# Mutating a minibinder against Porphyromonas haloacid dehalogenase

Target, haloacid dehalogenase from Porphyromonas: MIKDIVFDFGGVLVDLAPDEAIRRLISLGIRDANTLLDPYLQRGVFKLLEDGTLTTEEFEQELRDTYKKEFTHEQLLWAIGGFIKGIPLYKFETLRKLQKEFRVSVLSNTNPYILEMVDTPSFLNNTPLSQWVDKIYASCQMRLLKPAPEIYREMLKQGDMEPSTTLFLDDGWANVEAAKSVGIRALHVLNGEDWREKVNKIILG

Starting minibinder: MTEIERAIKRVKIFTESLEKDLEQLEKIVKLMAAGSDSLEEWAKVYLQKIKYDAEDIAYYLERIEEAIKEARK

Computed backbone of the complex, before any changes:
Amino acid sequence: MIKDIVFDFGGVLVDLAPDEAIRRLISLGIRDANTLLDPYLQRGVFKLLEDGTLTTEEFEQELRDTYKKEFTHEQLLWAIGGFIKGIPLYKFETLRKLQKEFRVSVLSNTNPYILEMVDTPSFLNNTPLSQWVDKIYASCQMRLLKPAPEIYREMLKQGDMEPSTTLFLDDGWANVEAAKSVGIRALHVLNGEDWREKVNKIILG
Amino acid sequence: MTEIERAIKRVKIFTESLEKDLEQLEKIVKLMAAGSDSLEEWAKVYLQKIKYDAEDIAYYLERIEEAIKEARK
Repeated sequence: MIKDIVFDFGGVLVDLAPDEAIRRLISLGIRDANTLLDPYLQRGVFKLLEDGTLTTEEFEQELRDTYKKEFTHEQLLWAIGGFIKGIPLYKFETLRKLQKEFRVSVLSNTNPYILEMVDTPSFLNNTPLSQWVDKIYASCQMRLLKPAPEIYREMLKQGDMEPSTTLFLDDGWANVEAAKSVGIRALHVLNGEDWREKVNKIILG
Repeated sequence: MTEIERAIKRVKIFTESLEKDLEQLEKIVKLMAAGSDSLEEWAKVYLQKIKYDAEDIAYYLERIEEAIKEARK
């Protein structure tokens, strides 16, 4: 019997626009942003931000050193926030329905700028992300990344979750396989897919 | 902390990342040899992580080299 349903964020709950974030970063003077932001993997200082090695202050210092100019927190929040293209309400309404019977969480490779942006009422219907779900498991706070098995083990520990009663949804096959390797029931979904039918088949069947 | 000291620290960080990624790739490859084609995508991600680790190491080594040249006056 499933007790916990855990969702990937990008491509599963929200629609992404990596090219918009890259364009914004280039416009601020980070001219090689397109080489640092792979659609599926971050690199350089962006990787170190995502895995929690760098604080935002350390990240901003590295940017100043590399590009020899100032960047405000607000500029970077705006630029990195370009990753989020759309927030489909019906998926979040579905999370509310699922919360009546299940604990609903997010497991995301993300950074502190995205976390700050979604922690405001302007995220969706005057409601920050933290109020649409029971818990957010963020790579930069956990200092671990999907698809390392360790991030799933740490999530299970922090949430007091049993692998056999945990359902995980992700649009990345590597992330799904890593979750299965630690005993979690994992479901691969397509980027942007309406996953409601697939989830209902598992929790009802 | 100076720019060169930060660059040396970054080389150490990405070297550690490369070692961990190689260890995980080795585990995945052993599981694949035991039977599942569904693990190919997991292995591909680790291979790409290792390539990026190597490129990031090289980048920061170049920063150190440039800093040494600037100090030779």

All structures and outcomes here were predicted by a model rather than measured, and real binding may differ.

## Q24N

Q24N, in the binder's first helix, made the design less likely to bind, by the model. Glutamine had rested against target P149, whereas the shorter asparagine only grazed P149 and E150. The reduced reach may have mattered, although so small a contact is an uncertain explanation. The starting design remained the current lead.

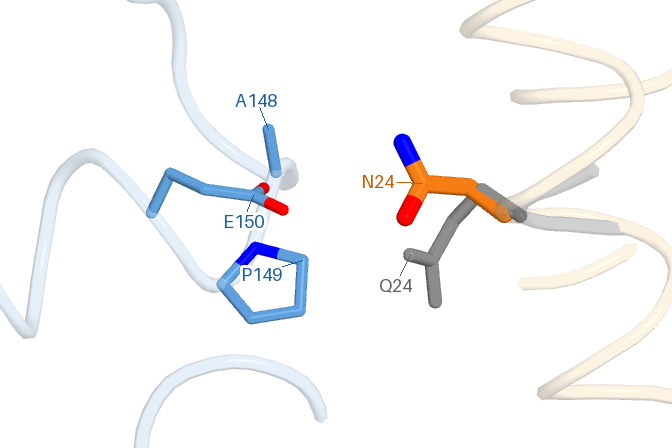
Q24N is shown with the old side chain in gray, the new one in orange, and target A148, P149 and E150 in blue. Each close-up shows one of several predicted models, with close polar atoms joined by dashes; the text follows the consensus of the predictions, so the two can differ.

## S38G+E41N

With S38G+E41N, the model judged binding more likely. Binder S38, in the loop between the helices, had hydrogen-bonded to target E177, a bond that glycine gave up. In the second helix, N41 kept the contact E41 had made with target W173 and added packing and hydrogen bonds with E177, including through the backbone. Binder W42 meanwhile stopped packing against target A174 and E177.

Replacing a negative charge with a neutral amide plausibly suited the nearby target glutamate, but neither mutation was tested alone. Both were carried forward in the current lead.

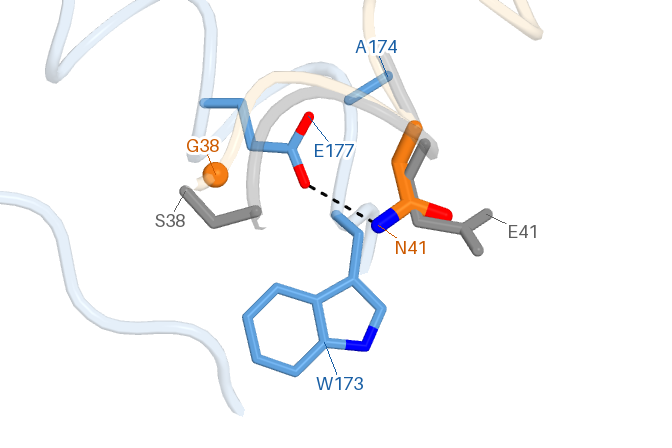
S38G+E41N is shown beside target W173, A174 and E177.

## R10F

R10F, in the first helix, raised the predicted likelihood of binding. Arginine had formed a salt bridge with target E62, while phenylalanine lay against target L48, L54 and E62. Binder I13 also gained contact with L48, and binder R63 took up a salt bridge with E62 as binder Y60 lost its hydrogen bond there.

The aromatic ring probably suited the target's nonpolar leucines better than a charged group did, and E62 still had a partner. R10F joined S38G+E41N in the current lead.

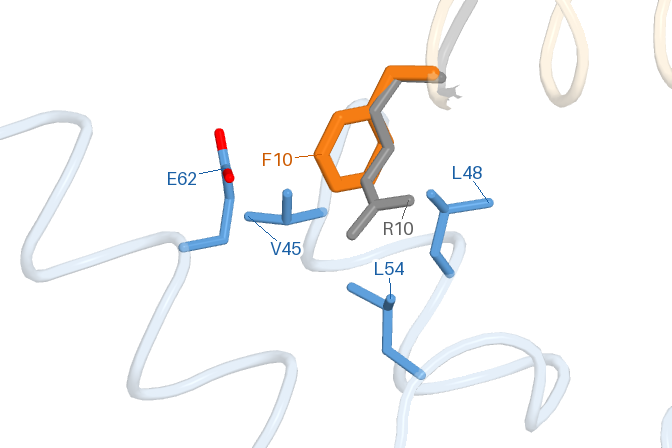
R10F is shown with target V45, L48, L54 and E62.

## F10P+S17W

The F10P+S17W variant was far less likely to bind than the current lead, according to the model. P10 retained contact with target L48 but lost L54 and E62. Farther along the first helix, S17 had hydrogen-bonded to target K47; tryptophan instead pressed against target K47, D51 and L145 and hydrogen-bonded to D51.

Elsewhere, binder K9 gained a hydrogen bond to the target's T53 backbone and binder F14 reached K47. However, binder N41 lost its hold on target E177, and binder E3 approached the like-charged target D65. Proline lacks the backbone amide hydrogen that a helix relies on, making it a reasonable suspect, but the bulky tryptophan could also have shifted the binder. Neither mutation was kept.

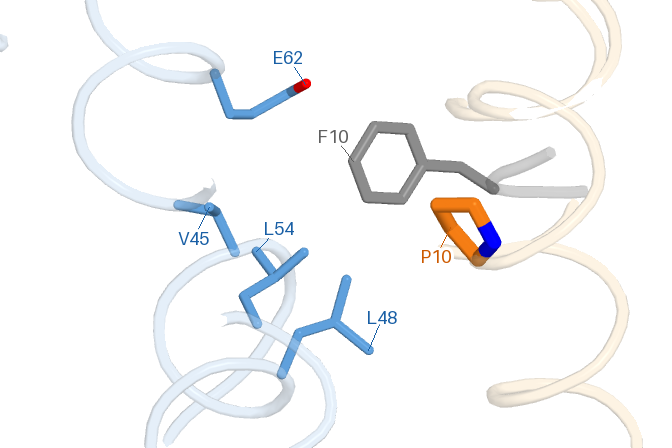
F10P is shown with target V45, L48, L54 and E62.

## Q24N+Y52N

Q24N+Y52N left the modelled chance of binding about the same and was not adopted. N24 again only brushed target P149. In the second helix, Y52 had hydrogen-bonded to target D38 and lain against L41 and R43, of which asparagine kept only R43. These contacts did not explain why the pair was tolerated when Q24N alone had set back the starting design.

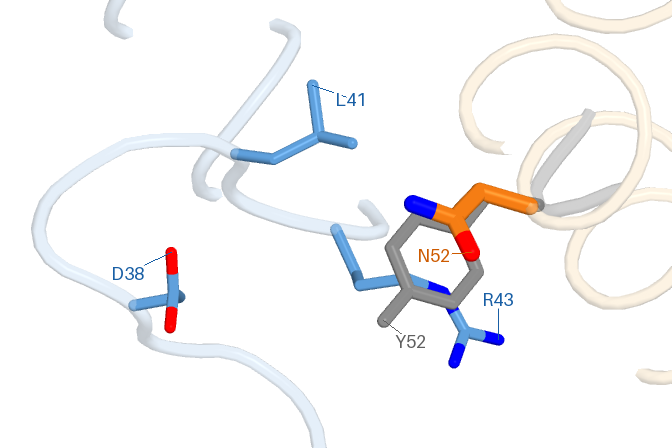
Y52N appears beside target D38, L41 and R43.

## W42L

After W42L, the design was about as likely to bind, by the model, and the current lead stood. Leucine, early in the second helix, preserved the packing with target P147 and A178 and the backbone hydrogen bond to E177. It gave up tryptophan's hydrogen bond to the P147 backbone and its contacts with target P149 and S181.

Binder Y46 also lost its packing against P147, and binder Q24 exchanged P149 for a hydrogen bond to target E150. A smaller hydrophobic side chain apparently sufficed at position 42.

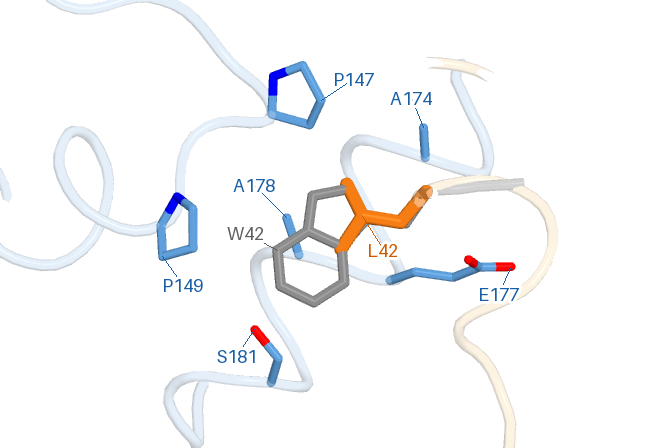
W42L is shown among target P147, P149, A174, E177, A178 and S181.

## Y60A

The model rated Y60A less likely to bind, and it was dropped. This second-helix tyrosine had only skimmed target V45 and E62, and alanine made no lasting contact. Binder R63 also lost a hydrogen bond to target T66. These modest changes did not clearly account for the result; the ring may have supported neighboring binder side chains.

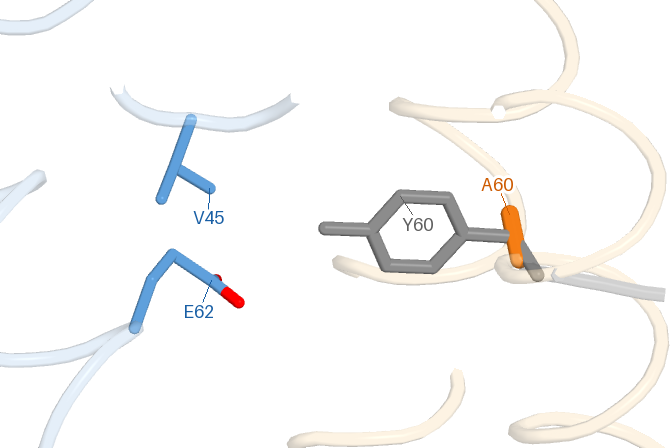
Y60A is drawn with target V45 and E62.

## L31R

L31R made little difference to the predicted likelihood of binding and was not retained. Leucine, in the first helix, had no stable contact with the target, and arginine scarcely reached target S181. The position seemed too peripheral for the added charge to matter.

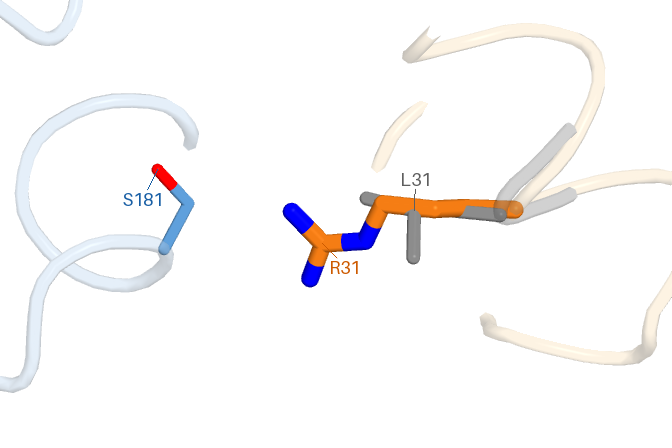
L31R is drawn with target S181.

## F14R+Y46R

Binding became far less likely, by the model, with F14R+Y46R, and the variant was discarded. In the current lead, F14 on the first helix covered target G44 and L48, while Y46 on the second lay against target P147 and hydrogen-bonded to the A148 backbone.

The model could not place the variant reliably, so its contacts were unknown. Putting charges against these largely nonpolar surfaces was probably costly, although each mutation's share could not be separated.

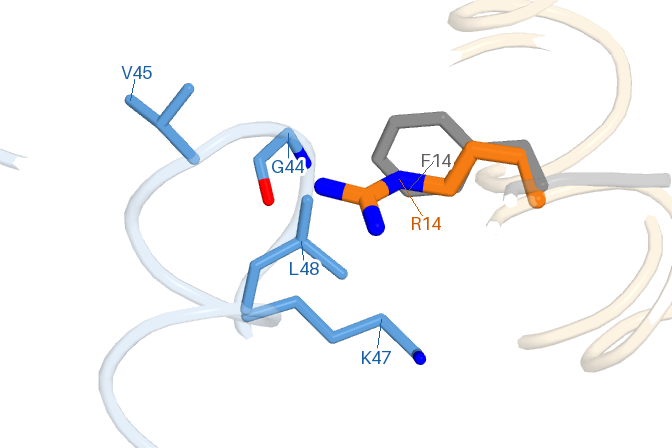
F14R is shown near target G44, V45, K47 and L48, with the variant superimposed on the earlier design's pose.

## K49M

K49M, in the second helix, was predicted to be about as likely to bind as the current lead, which stayed in place. Lysine and methionine both leaned on target L41, suggesting that this contact used lysine's hydrocarbon stem rather than its charge.

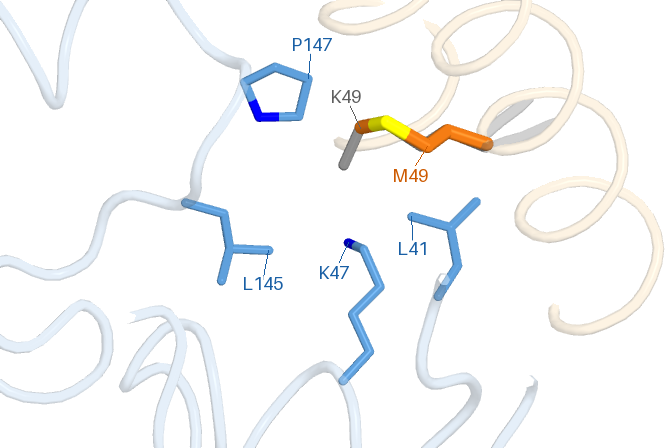
K49M appears with target L41, K47, L145 and P147.

## E40G+W42L

For E40G+W42L, the computed prospect of binding was essentially unchanged. Binder E40 had only grazed target E177, whereas glycine formed a backbone hydrogen bond to it. L42 again kept target P147 and A178 without tryptophan's wider reach, and binder Y46 again lost its packing against P147. The added bond brought no evident benefit over W42L alone, and the pair was set aside.

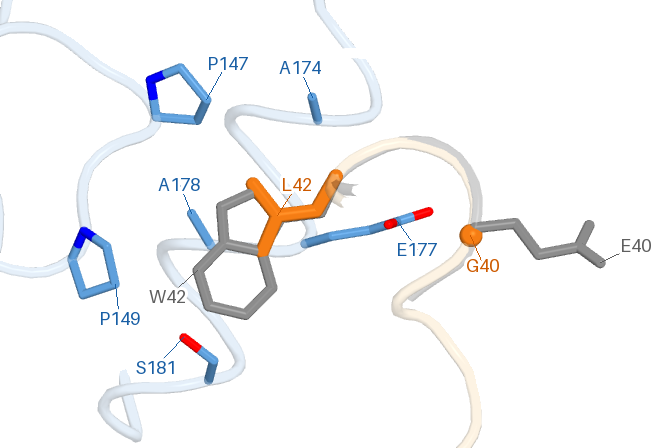
E40G+W42L is shown with target P147, P149, A174, E177, A178 and S181.

## W42L+V45A

W42L+V45A came out neither more nor less likely to bind in the model and was not carried forward. Binder V45 had sat against target P147 and A174, which alanine hardly reached. L42 and Y46 showed the same losses as before. Even this thinner coverage of P147 was tolerated, perhaps because the surrounding contacts held the second helix in place.

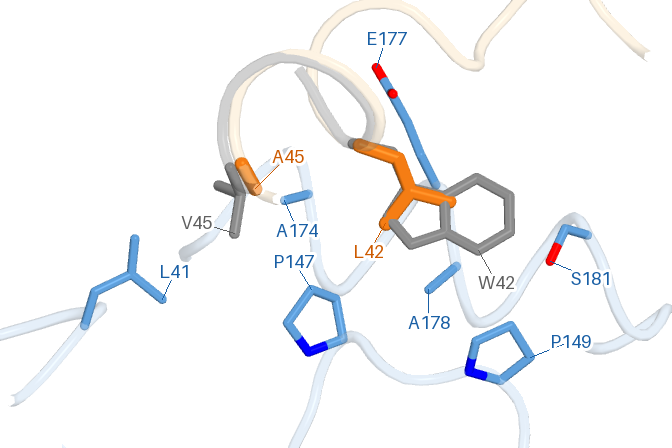
W42L+V45A is shown with target residues including L41, P147, A174 and A178.

## R63E

Reversing a charge with R63E left predicted binding about as likely as before, so the current lead was kept. Arginine, late in the second helix, had made a salt bridge with target E62 and a hydrogen bond with T66. Glutamate made no persistent contact, which suggested that those bonds contributed little. Polar groups often exchange such partners for water at small cost.

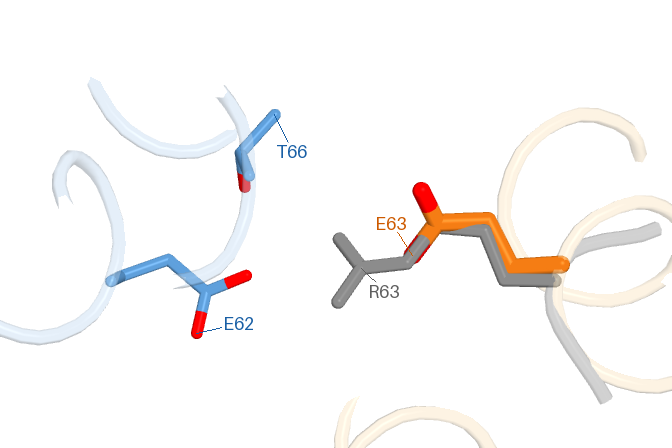
R63E is drawn beside target E62 and T66.

## Q24M

The model found Q24M about level with the current lead in likelihood of binding, and it was not adopted. Methionine rested against target P149 as glutamine had, so this contact apparently did not require an amide.

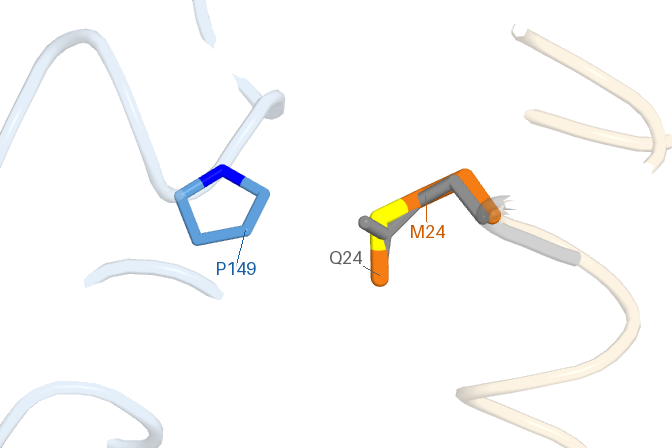
Q24M is drawn beside target P149.

## R63F

R63F lowered the modelled likelihood of binding and was rejected. Phenylalanine lost arginine's bonds to target E62 and T66 and found no stable replacement. Because R63E had lost the same bonds without penalty, the contacts did not explain the decline. A hydrophobic ring left facing water may have been less suitable than either charged residue.

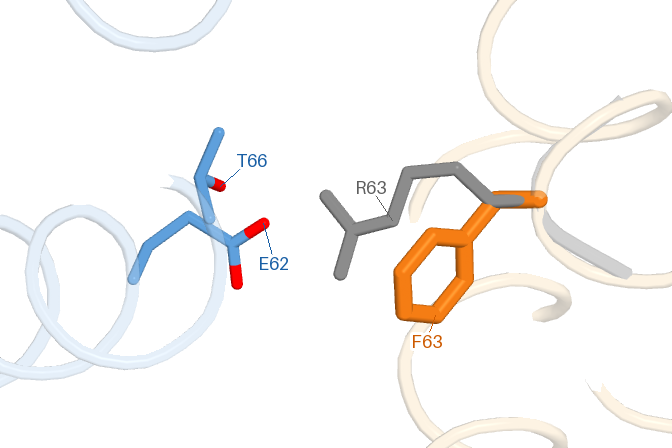
R63F appears with target E62 and T66.

## V45A

On its own, the binder mutation V45A left the design about equally likely to bind, by the model. Valine's packing against target P147 and A174 gave way to glancing contacts with those residues and target L41. This agreed with the W42L+V45A result, and the current lead kept its valine.

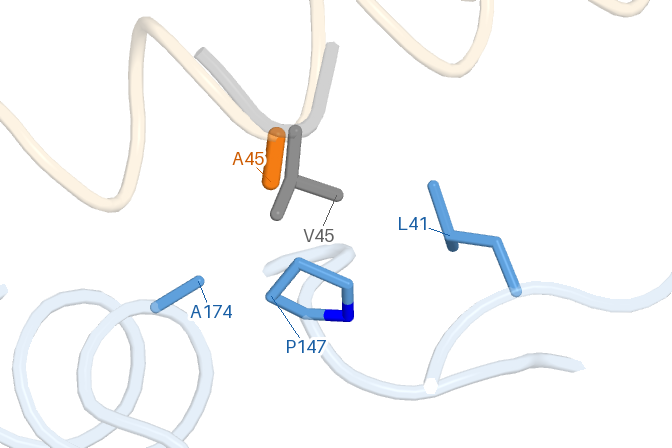
Binder V45A is shown with target L41, P147 and A174.

## S38G+E41N+R10F

The best design overall carried S38G+E41N+R10F. By the model, it was far more likely to bind than the starting design, and its interface was predicted with confidence.

Final sequence: MTEIERAIKFVKIFTESLEKDLEQLEKIVKLMAAGSDGLENWAKVYLQKIKYDAEDIAYYLERIEEAIKEARK

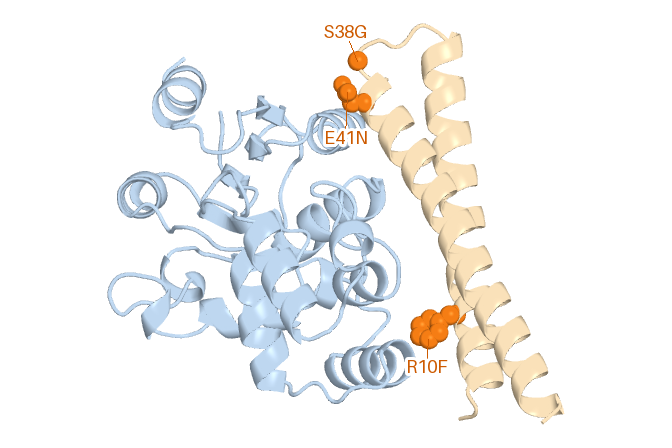
The final complex is shown with the target in pale blue, the binder in pale orange, and the side chains that differ from the start as orange spheres.

For this target, the predictions favored nonpolar coverage around target L48 and L54, supplied by binder F10, I13 and F14. The aromatic ring at position 10 was the only gain traced to a single mutation. Near target W173 and E177, they favored a neutral hydrogen-bonding residue at binder position 41 together with glycine at 38.

Binder W42 and Y46 covered target P147, with leucine an adequate substitute at 42. The binder's acidic E55 and D56 paired with target R43, while binder E3 and R6 paired with target K68 and D65, respectively, though none of these was mutated. Binder positions 31, 45 and 49 tolerated the changes tried, position 24 accepted glutamine or methionine, and position 63 accepted either charge.

The predictions argued against asparagine alone at binder position 24, alanine at 60 and phenylalanine at 63. They argued most strongly against F10P+S17W, which put proline and added bulk into the first helix, and F14R+Y46R, which replaced aromatic interface residues with charged ones.